A phenylalanine in a loop, just ahead of a short strand and with helices nearby, was the most distinctive residue of this site on ribosome-binding factor A from Thermomicrobium roseum.

The target sequence was: MPSYRQARLAEFLRDEIAAIIQRELRDPRLGFVSVTRVEMSPDLRHAKVFVSIYGSHEEQEAALEALQGAAGFIRRLIAPHLHTRHIPELHFKLDRSLEHAEQVARLLRQIQQERQRDESAVESTPESE

The starting design was this 79-residue minibinder: SLKRLIARLIRRLGRFFMPRFQRRPFERFVRRFFARDDDDDDDDDALDRLINAGAEEFGDAMAFFARRLRRLLRRALAQ

The predicted pose of the binder on its target:
Amino acid sequence: MPSYRQARLAEFLRDEIAAIIQRELRDPRLGFVSVTRVEMSPDLRHAKVFVSIYGSHEEQEAALEALQGAAGFIRRLIAPHLHTRHIPELHFKLDRSLEHAEQVARLLRQIQQERQRDESAVESTPESE
Amino acid sequence: SLKRLIARLIRRLGRFFMPRFQRRPFERFVRRFFARDDDDDDDDDALDRLINAGAEEFGDAMAFFARRLRRLLRRALAQ
Repeated sequence: MPSYRQARLAEFLRDEIAAIIQRELRDPRLGFVSVTRVEMSPDLRHAKVFVSIYGSHEEQEAALEALQGAAGFIRRLIAPHLHTRHIPELHFKLDRSLEHAEQVARLLRQIQQERQRDESAVESTPESE
Repeated sequence: SLKRLIARLIRRLGRFFMPRFQRRPFERFVRRFFARDDDDDDDDDALDRLINAGAEEFGDAMAFFARRLRRLLRRALAQ
């Protein structure tokens, strides 16, 4: 059962890590990343950071790799805001909820289909641009 | 209808990407740009205008959102 300290730190890290990802990371592999939850170890030395990543499976794996590669940098940016004895190590995990990923994938497919329909209706010029 | 689908995508991504306190204002902002029957926005200027106006209101958060959105849409429309 998580303690009160575990829960408070997890809430803070969720919000702060999400802000850092949006503001500080510039890796093009990241795409759209949402931090869904954080789970602290009982000794507060480790944080599992669950993320939802929109895109294909390959794009999700690339984004997760980018986040894991940036874990030290993110840890360094959160350190001044923590009053704990140890700054937790960050371990990024893919949130296995498929609902958001399926919703985005469906919309992207509909957009592709609508573009093809619009091109047919407009009778696009065959080459001249 | 393509613009309607893109507007829906933008709102859905904004729900999770934007900071919590900006989520509702961002959704209203997107609705204002696509809720009317403004048909003179049939070209690619509509997306650019949305992004430019959003950057004015939401600052750096919109800039990061716009960069990722353009990459996502470019990939989807090229494939």

All the structures here were computer models, and every effect on binding was predicted from them rather than measured. Each mutant was made from the current lead, meaning the best design up to that point, and compared with it.

The first mutant changed F to L at position 65 and R to K at position 75, both in the binder's fourth helix. The starting design could not be placed reliably on the target, so neither old residue had contacts to describe. The predicted effect on binding was unfavorable. The mutant had no reliable placement either, and the loss could not be assigned to one of the two fairly conservative edits.

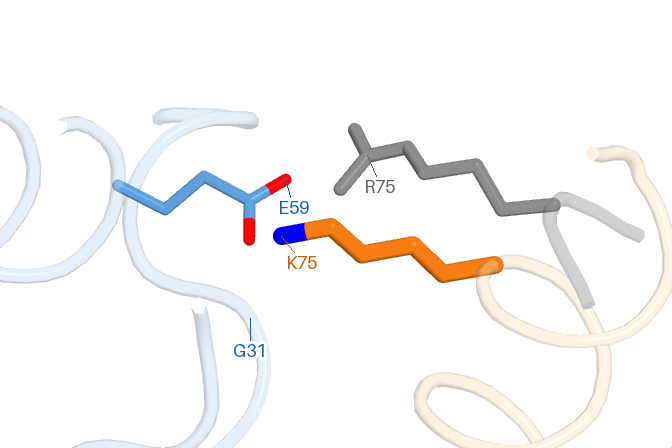
R to K at binder position 75 is shown with target G31 and E59, with the old side chain in gray, the new one in orange and target residues in blue. Throughout, dashed lines are the polar contacts of just the one model drawn; a bond that most other predictions lack is treated as absent in the text.

The second mutant changed L to M at position 69 and L to K at position 77, two fourth-helix leucines with no established partners. Versus the current lead, it was probably the weaker binder. Its position on the target remained uncertain. Trading a leucine for a charged lysine may have removed useful hydrophobic surface, but the methionine could also have been responsible.

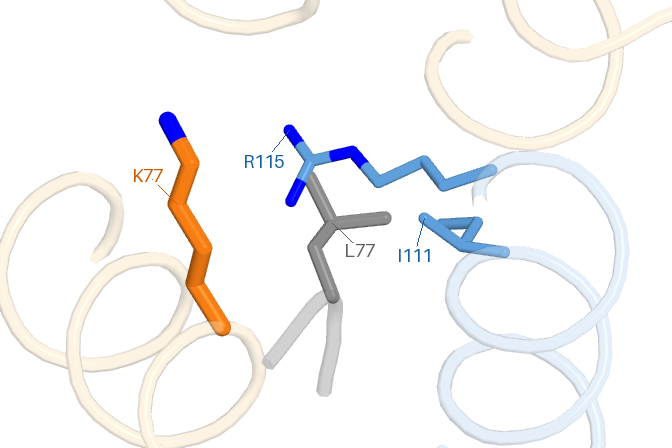
L to K at binder position 77 is shown with target I111 and R115.

Next came L to Y at position 13, in the first helix, with F to H at position 64, in the fourth. What the old residues touched was again unknown. The computed verdict was unfavorable. Both edits put polar groups on hydrophobic positions, but no dependable complex emerged to show whether that mattered.

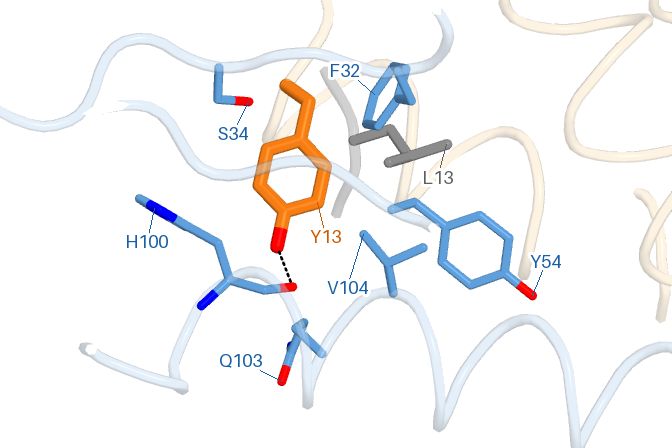
L to Y at binder position 13 is shown with target F32, S34, Y54, H100, Q103 and V104.

The fourth mutant edited neighbors in the fourth helix, R to V at position 68 and L to F at position 69, neither with known contacts. It was predicted to grip the target less firmly than the current lead. No clear binding mode appeared. Valine suits helices poorly and lacks arginine's reach and hydrogen bonding, while phenylalanine needs more room than leucine, so either edit could have hurt.

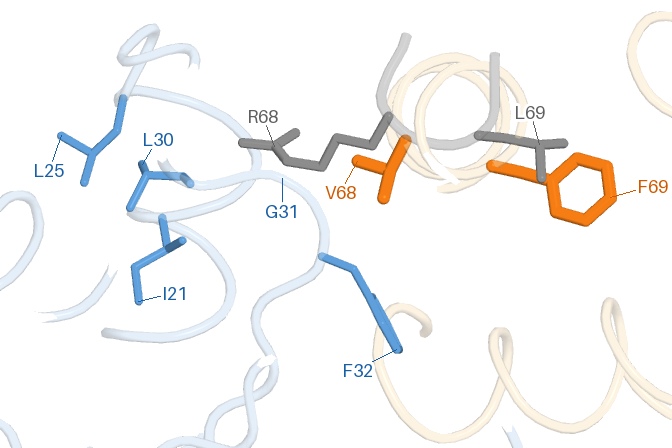
R to V at binder position 68 and L to F at position 69 are shown with target I21, L25, L30, G31 and F32.

The fifth mutant carried only F to I at position 65, where the ring's partners were still undefined. The modelled effect was unfavorable, and the placement stayed unresolved. Both mutants with an aliphatic residue here had now fared worse, suggesting that the aromatic ring was useful, though only this one isolated the position.

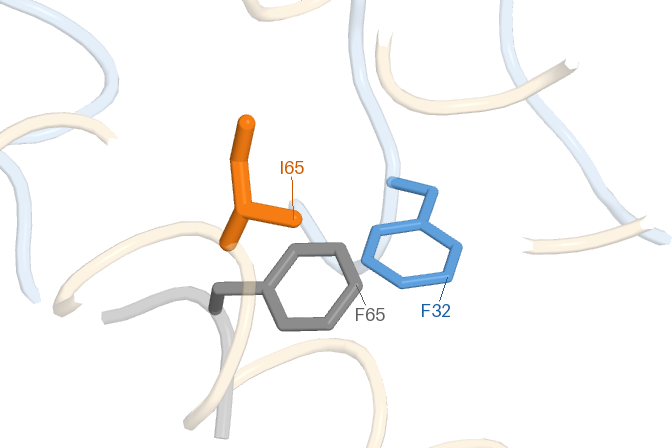
F to I at binder position 65 is shown with target F32.

The sixth mutant changed F to I at position 16, in the first helix, and F to N at position 64, in the fourth. Neither phenylalanine had assignable contacts. Against the current lead, still the starting design, it was predicted to be a far stronger binder, and it had a well-defined place on the target. Binder I16 packed against target H100 and made a backbone hydrogen bond to target S34. Binder N64 hydrogen-bonded to the backbone of target Q22 and R23, near the end of a helix. A small amide plausibly suited that exposed backbone better than a nonpolar ring, but the credit belonged to the pair. Both edits were carried forward.

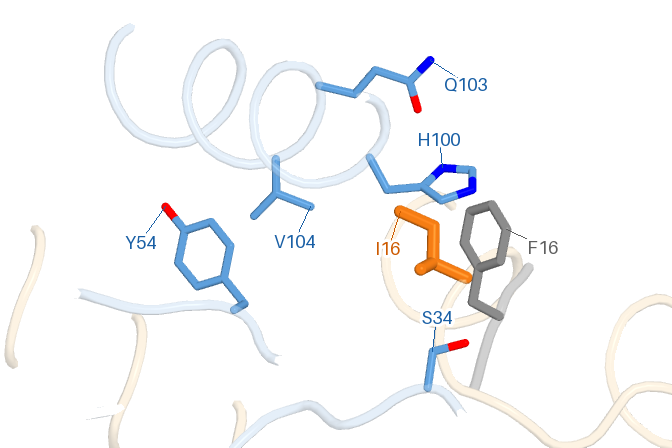
F to I at binder position 16 is shown with target S34, Y54, H100, Q103 and V104.

The seventh mutant changed L to I at position 72, where the fourth-helix leucine sat against target F32, Y54 and L108. The predicted verdict was strongly unfavorable. Isoleucine touched the same residues, but elsewhere binder R20 lost its packing with target R14, and binder R71 lost its packing with target P28. Branching closer to the backbone may have fitted this hydrophobic patch badly and shifted the binder, although the local contacts did not explain so large a loss.

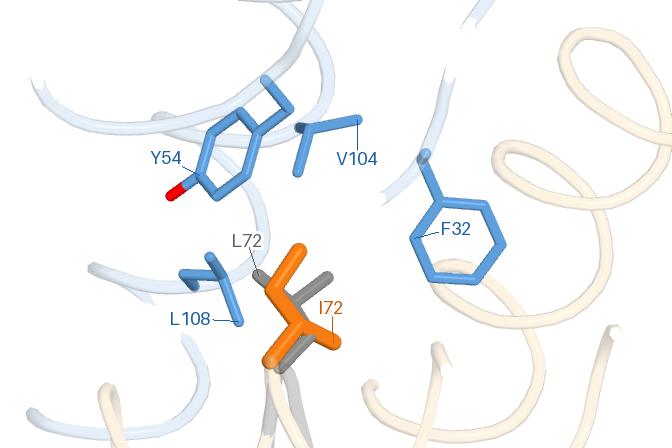
L to I at binder position 72 is shown with target F32, Y54, V104 and L108.

The eighth mutant changed A to Y at position 61, a fourth-helix alanine resting against target Q22 and R23. The resulting binder was expected to hold the target more firmly. Tyrosine kept those contacts, reached target A19, and added a hydrogen bond to target R23 and a backbone hydrogen bond to target Q22. Binder D60 stopped packing against target R23. A large ring with a polar tip probably covered helix surface that alanine could not reach. This mutant became the current lead.

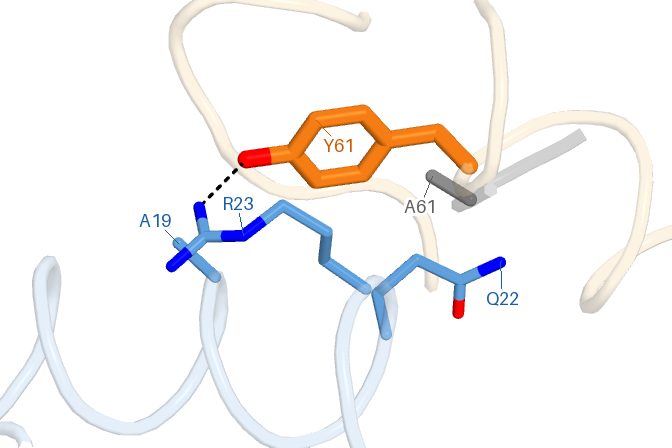
A to Y at binder position 61 is shown with target A19, Q22 and R23.

The ninth mutant changed R to W at position 67, in the fourth helix, where the arginine lay close to another positive charge, target R26. The computed effect on binding was unfavorable. Tryptophan packed against target P28, and binder N64 gained packing and a hydrogen bond with target R26. Meanwhile, binder R68 traded a hydrogen bond to the backbone of target L30 for one to G31. The bulky ring may have disturbed the fit along this loop enough to outweigh any relief from charge repulsion.

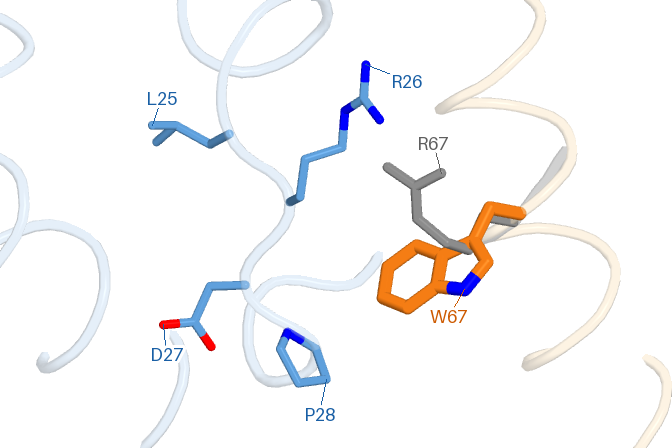
R to W at binder position 67 is shown with target L25, R26, D27 and P28.

The tenth mutant changed S to G at position 1, at the binder's tip, where serine only grazed target E114. Versus the current lead, it was predicted to be an equally good binder. Glycine was just as marginal a contact, and a new hydrogen bond from binder R68 to the backbone of target G31 brought no evident benefit. The edit was not kept.

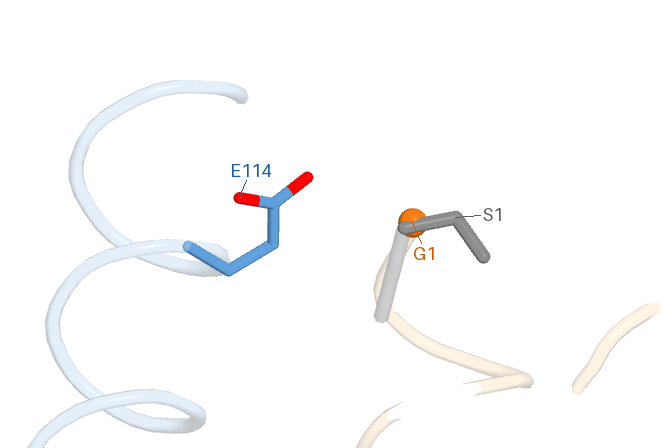
S to G at binder position 1 is shown with target E114.

The eleventh mutant changed Q to L at position 22 of the binder, a second-helix residue with no persistent target contact (and distinct from target Q22). The modelled verdict was favorable. Leucine made no lasting contact either, though binder R67 now packed against target R26. Leucine might have stabilized the binder's own helix or packing, but the contacts gave no direct explanation. The edit joined the current lead.

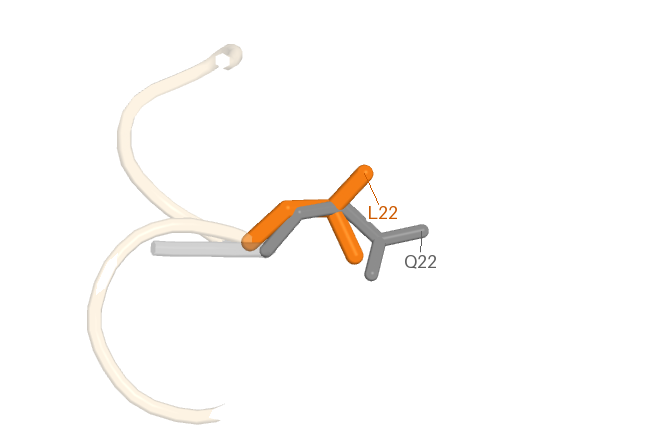
Q to L at binder position 22 is shown, with no target residue near enough to draw.

The twelfth mutant changed R to V at position 12, in the first helix. The arginine hydrogen-bonded to target Q103 and lay against both Q103 and L107. The mutant was predicted to grip about as firmly as the current lead, and it was not adopted. Valine preserved the packing without the hydrogen bond, suggesting that nonpolar contact was the more useful part of arginine's contribution.

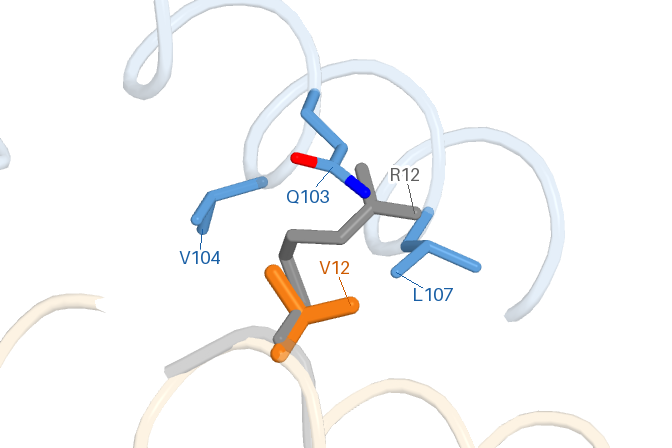
R to V at binder position 12 is shown with target Q103, V104 and L107.

The thirteenth mutant changed D to E at position 60, a fourth-helix aspartate that formed a salt bridge with target R26. The predicted effect was essentially null, so the current lead stood. Glutamate kept the bridge and added packing against target R23. Either acid apparently had enough reach for the flexible arginine.

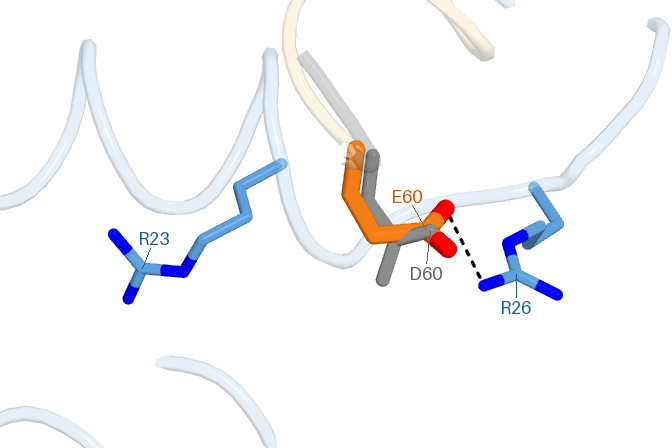
D to E at binder position 60 is shown with target R23 and R26.

The fourteenth mutant changed I to D at position 51, in the third helix, where isoleucine had no regular partner on the target. In the models it was about as good a binder as the current lead, which stayed in place. Aspartate also stayed out of the interface, probably the reason such a sharp chemical change mattered so little.

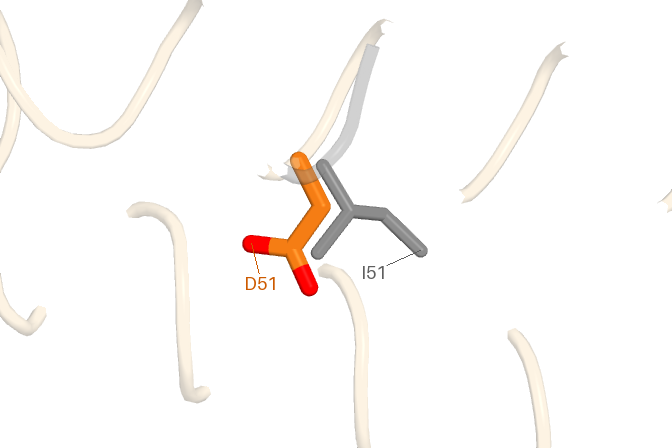
I to D at binder position 51 is shown, with no target residue within drawing range.

The fifteenth mutant changed N to H at position 64, where asparagine hydrogen-bonded to the backbone of target Q22 and R23. The computed verdict was unfavorable. Histidine packed against target Q22, R23 and R26 but kept the backbone bond only to R23. Binder R67 lost its packing with target R26, while binder R68 gained a bond to the backbone of target G31. The compact amide seemed to match this backbone better than a ring, consistent with the earlier designs carrying phenylalanine or histidine here.

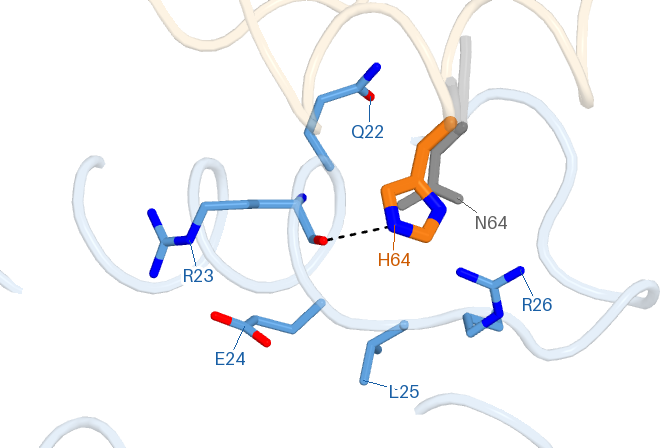
N to H at binder position 64 is shown with target Q22, R23, E24, L25 and R26.

The sixteenth mutant combined D to I at position 43, a third-helix residue off the interface, with D to E at position 60, the salt-bridge partner of target R26. It was expected to hold the target about as firmly as the current lead, and neither edit was kept. Binder E60 retained the bridge, and I43 found no stable partner. Binder I6 gained packing with target I111 while binder A76 lost it with target L108, possibly an even trade.

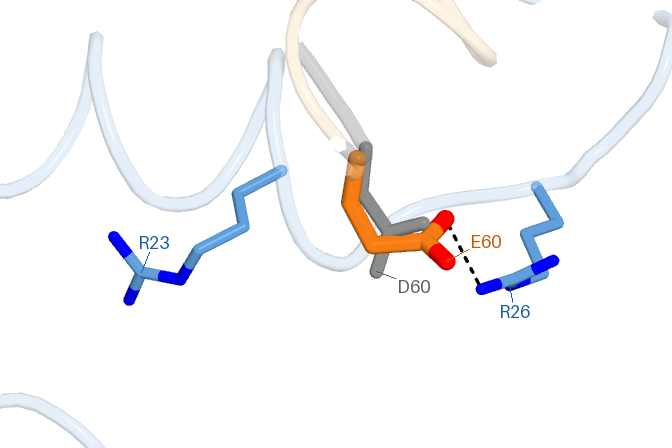
D to E at binder position 60 is shown with target R23 and R26.

The seventeenth mutant carried D to I at position 43 alone, replacing the same noncontacting aspartate. The predicted effect was again about null, leaving the current lead unchanged. Isoleucine did not engage the target, binder I6 again picked up target I111, and binder R67 lost its packing with target R26. Position 43 seemed to have little bearing on the interface.

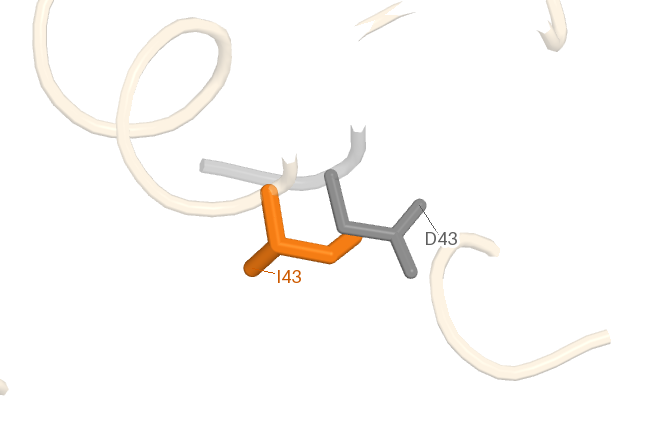
D to I at binder position 43 is shown, with no target residue close enough to appear.

The best design overall was the eleventh mutant, which carried F to I at position 16, Q to L at position 22, A to Y at position 61 and F to N at position 64. It had a confidently modelled interface and was predicted to bind far better than the start.

Its sequence was: SLKRLIARLIRRLGRIFMPRFLRRPFERFVRRFFARDDDDDDDDDALDRLINAGAEEFGDYMANFARRLRRLLRRALAQ

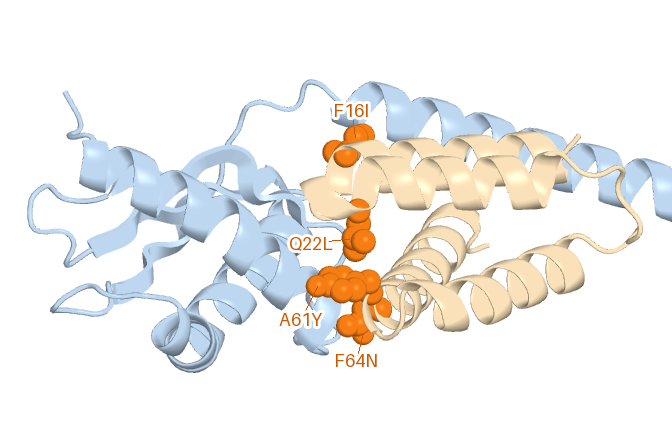
The whole final complex is shown with the target in pale blue, the binder in pale orange and the side chains that differ from the start as orange spheres.

The predictions favored a binder that laid well-fitted hydrophobic side chains over target F32 and its surroundings. Binder L13, F17, F65 and L72 all met that ring, with leucine strongly preferred to isoleucine at position 72 and phenylalanine preferred to isoleucine at position 65. Binder L2, L5, L9, I16, A76 and L77 extended the packing along the target helix from H100 to R115, and position 12 accepted either arginine or valine.

On the polar side, the predictions favored side chains able to hydrogen-bond to the target's helix end and loop: tyrosine at position 61 and a compact asparagine at position 64. Binder R68, never edited alone, bonded to the backbone of target I21, L25 and L30. Either acid served at position 60 opposite target R26, and the final model also paired binder R20 with target E11 and D15, and binder R75 with target E59.

Away from the interface, leucine was favored at binder position 22, while the edits at positions 43 and 51 made little difference. What the predictions argued against was isoleucine at positions 65 and 72, histidine at 64 and tryptophan at 67, even where the new side chain kept or added contacts.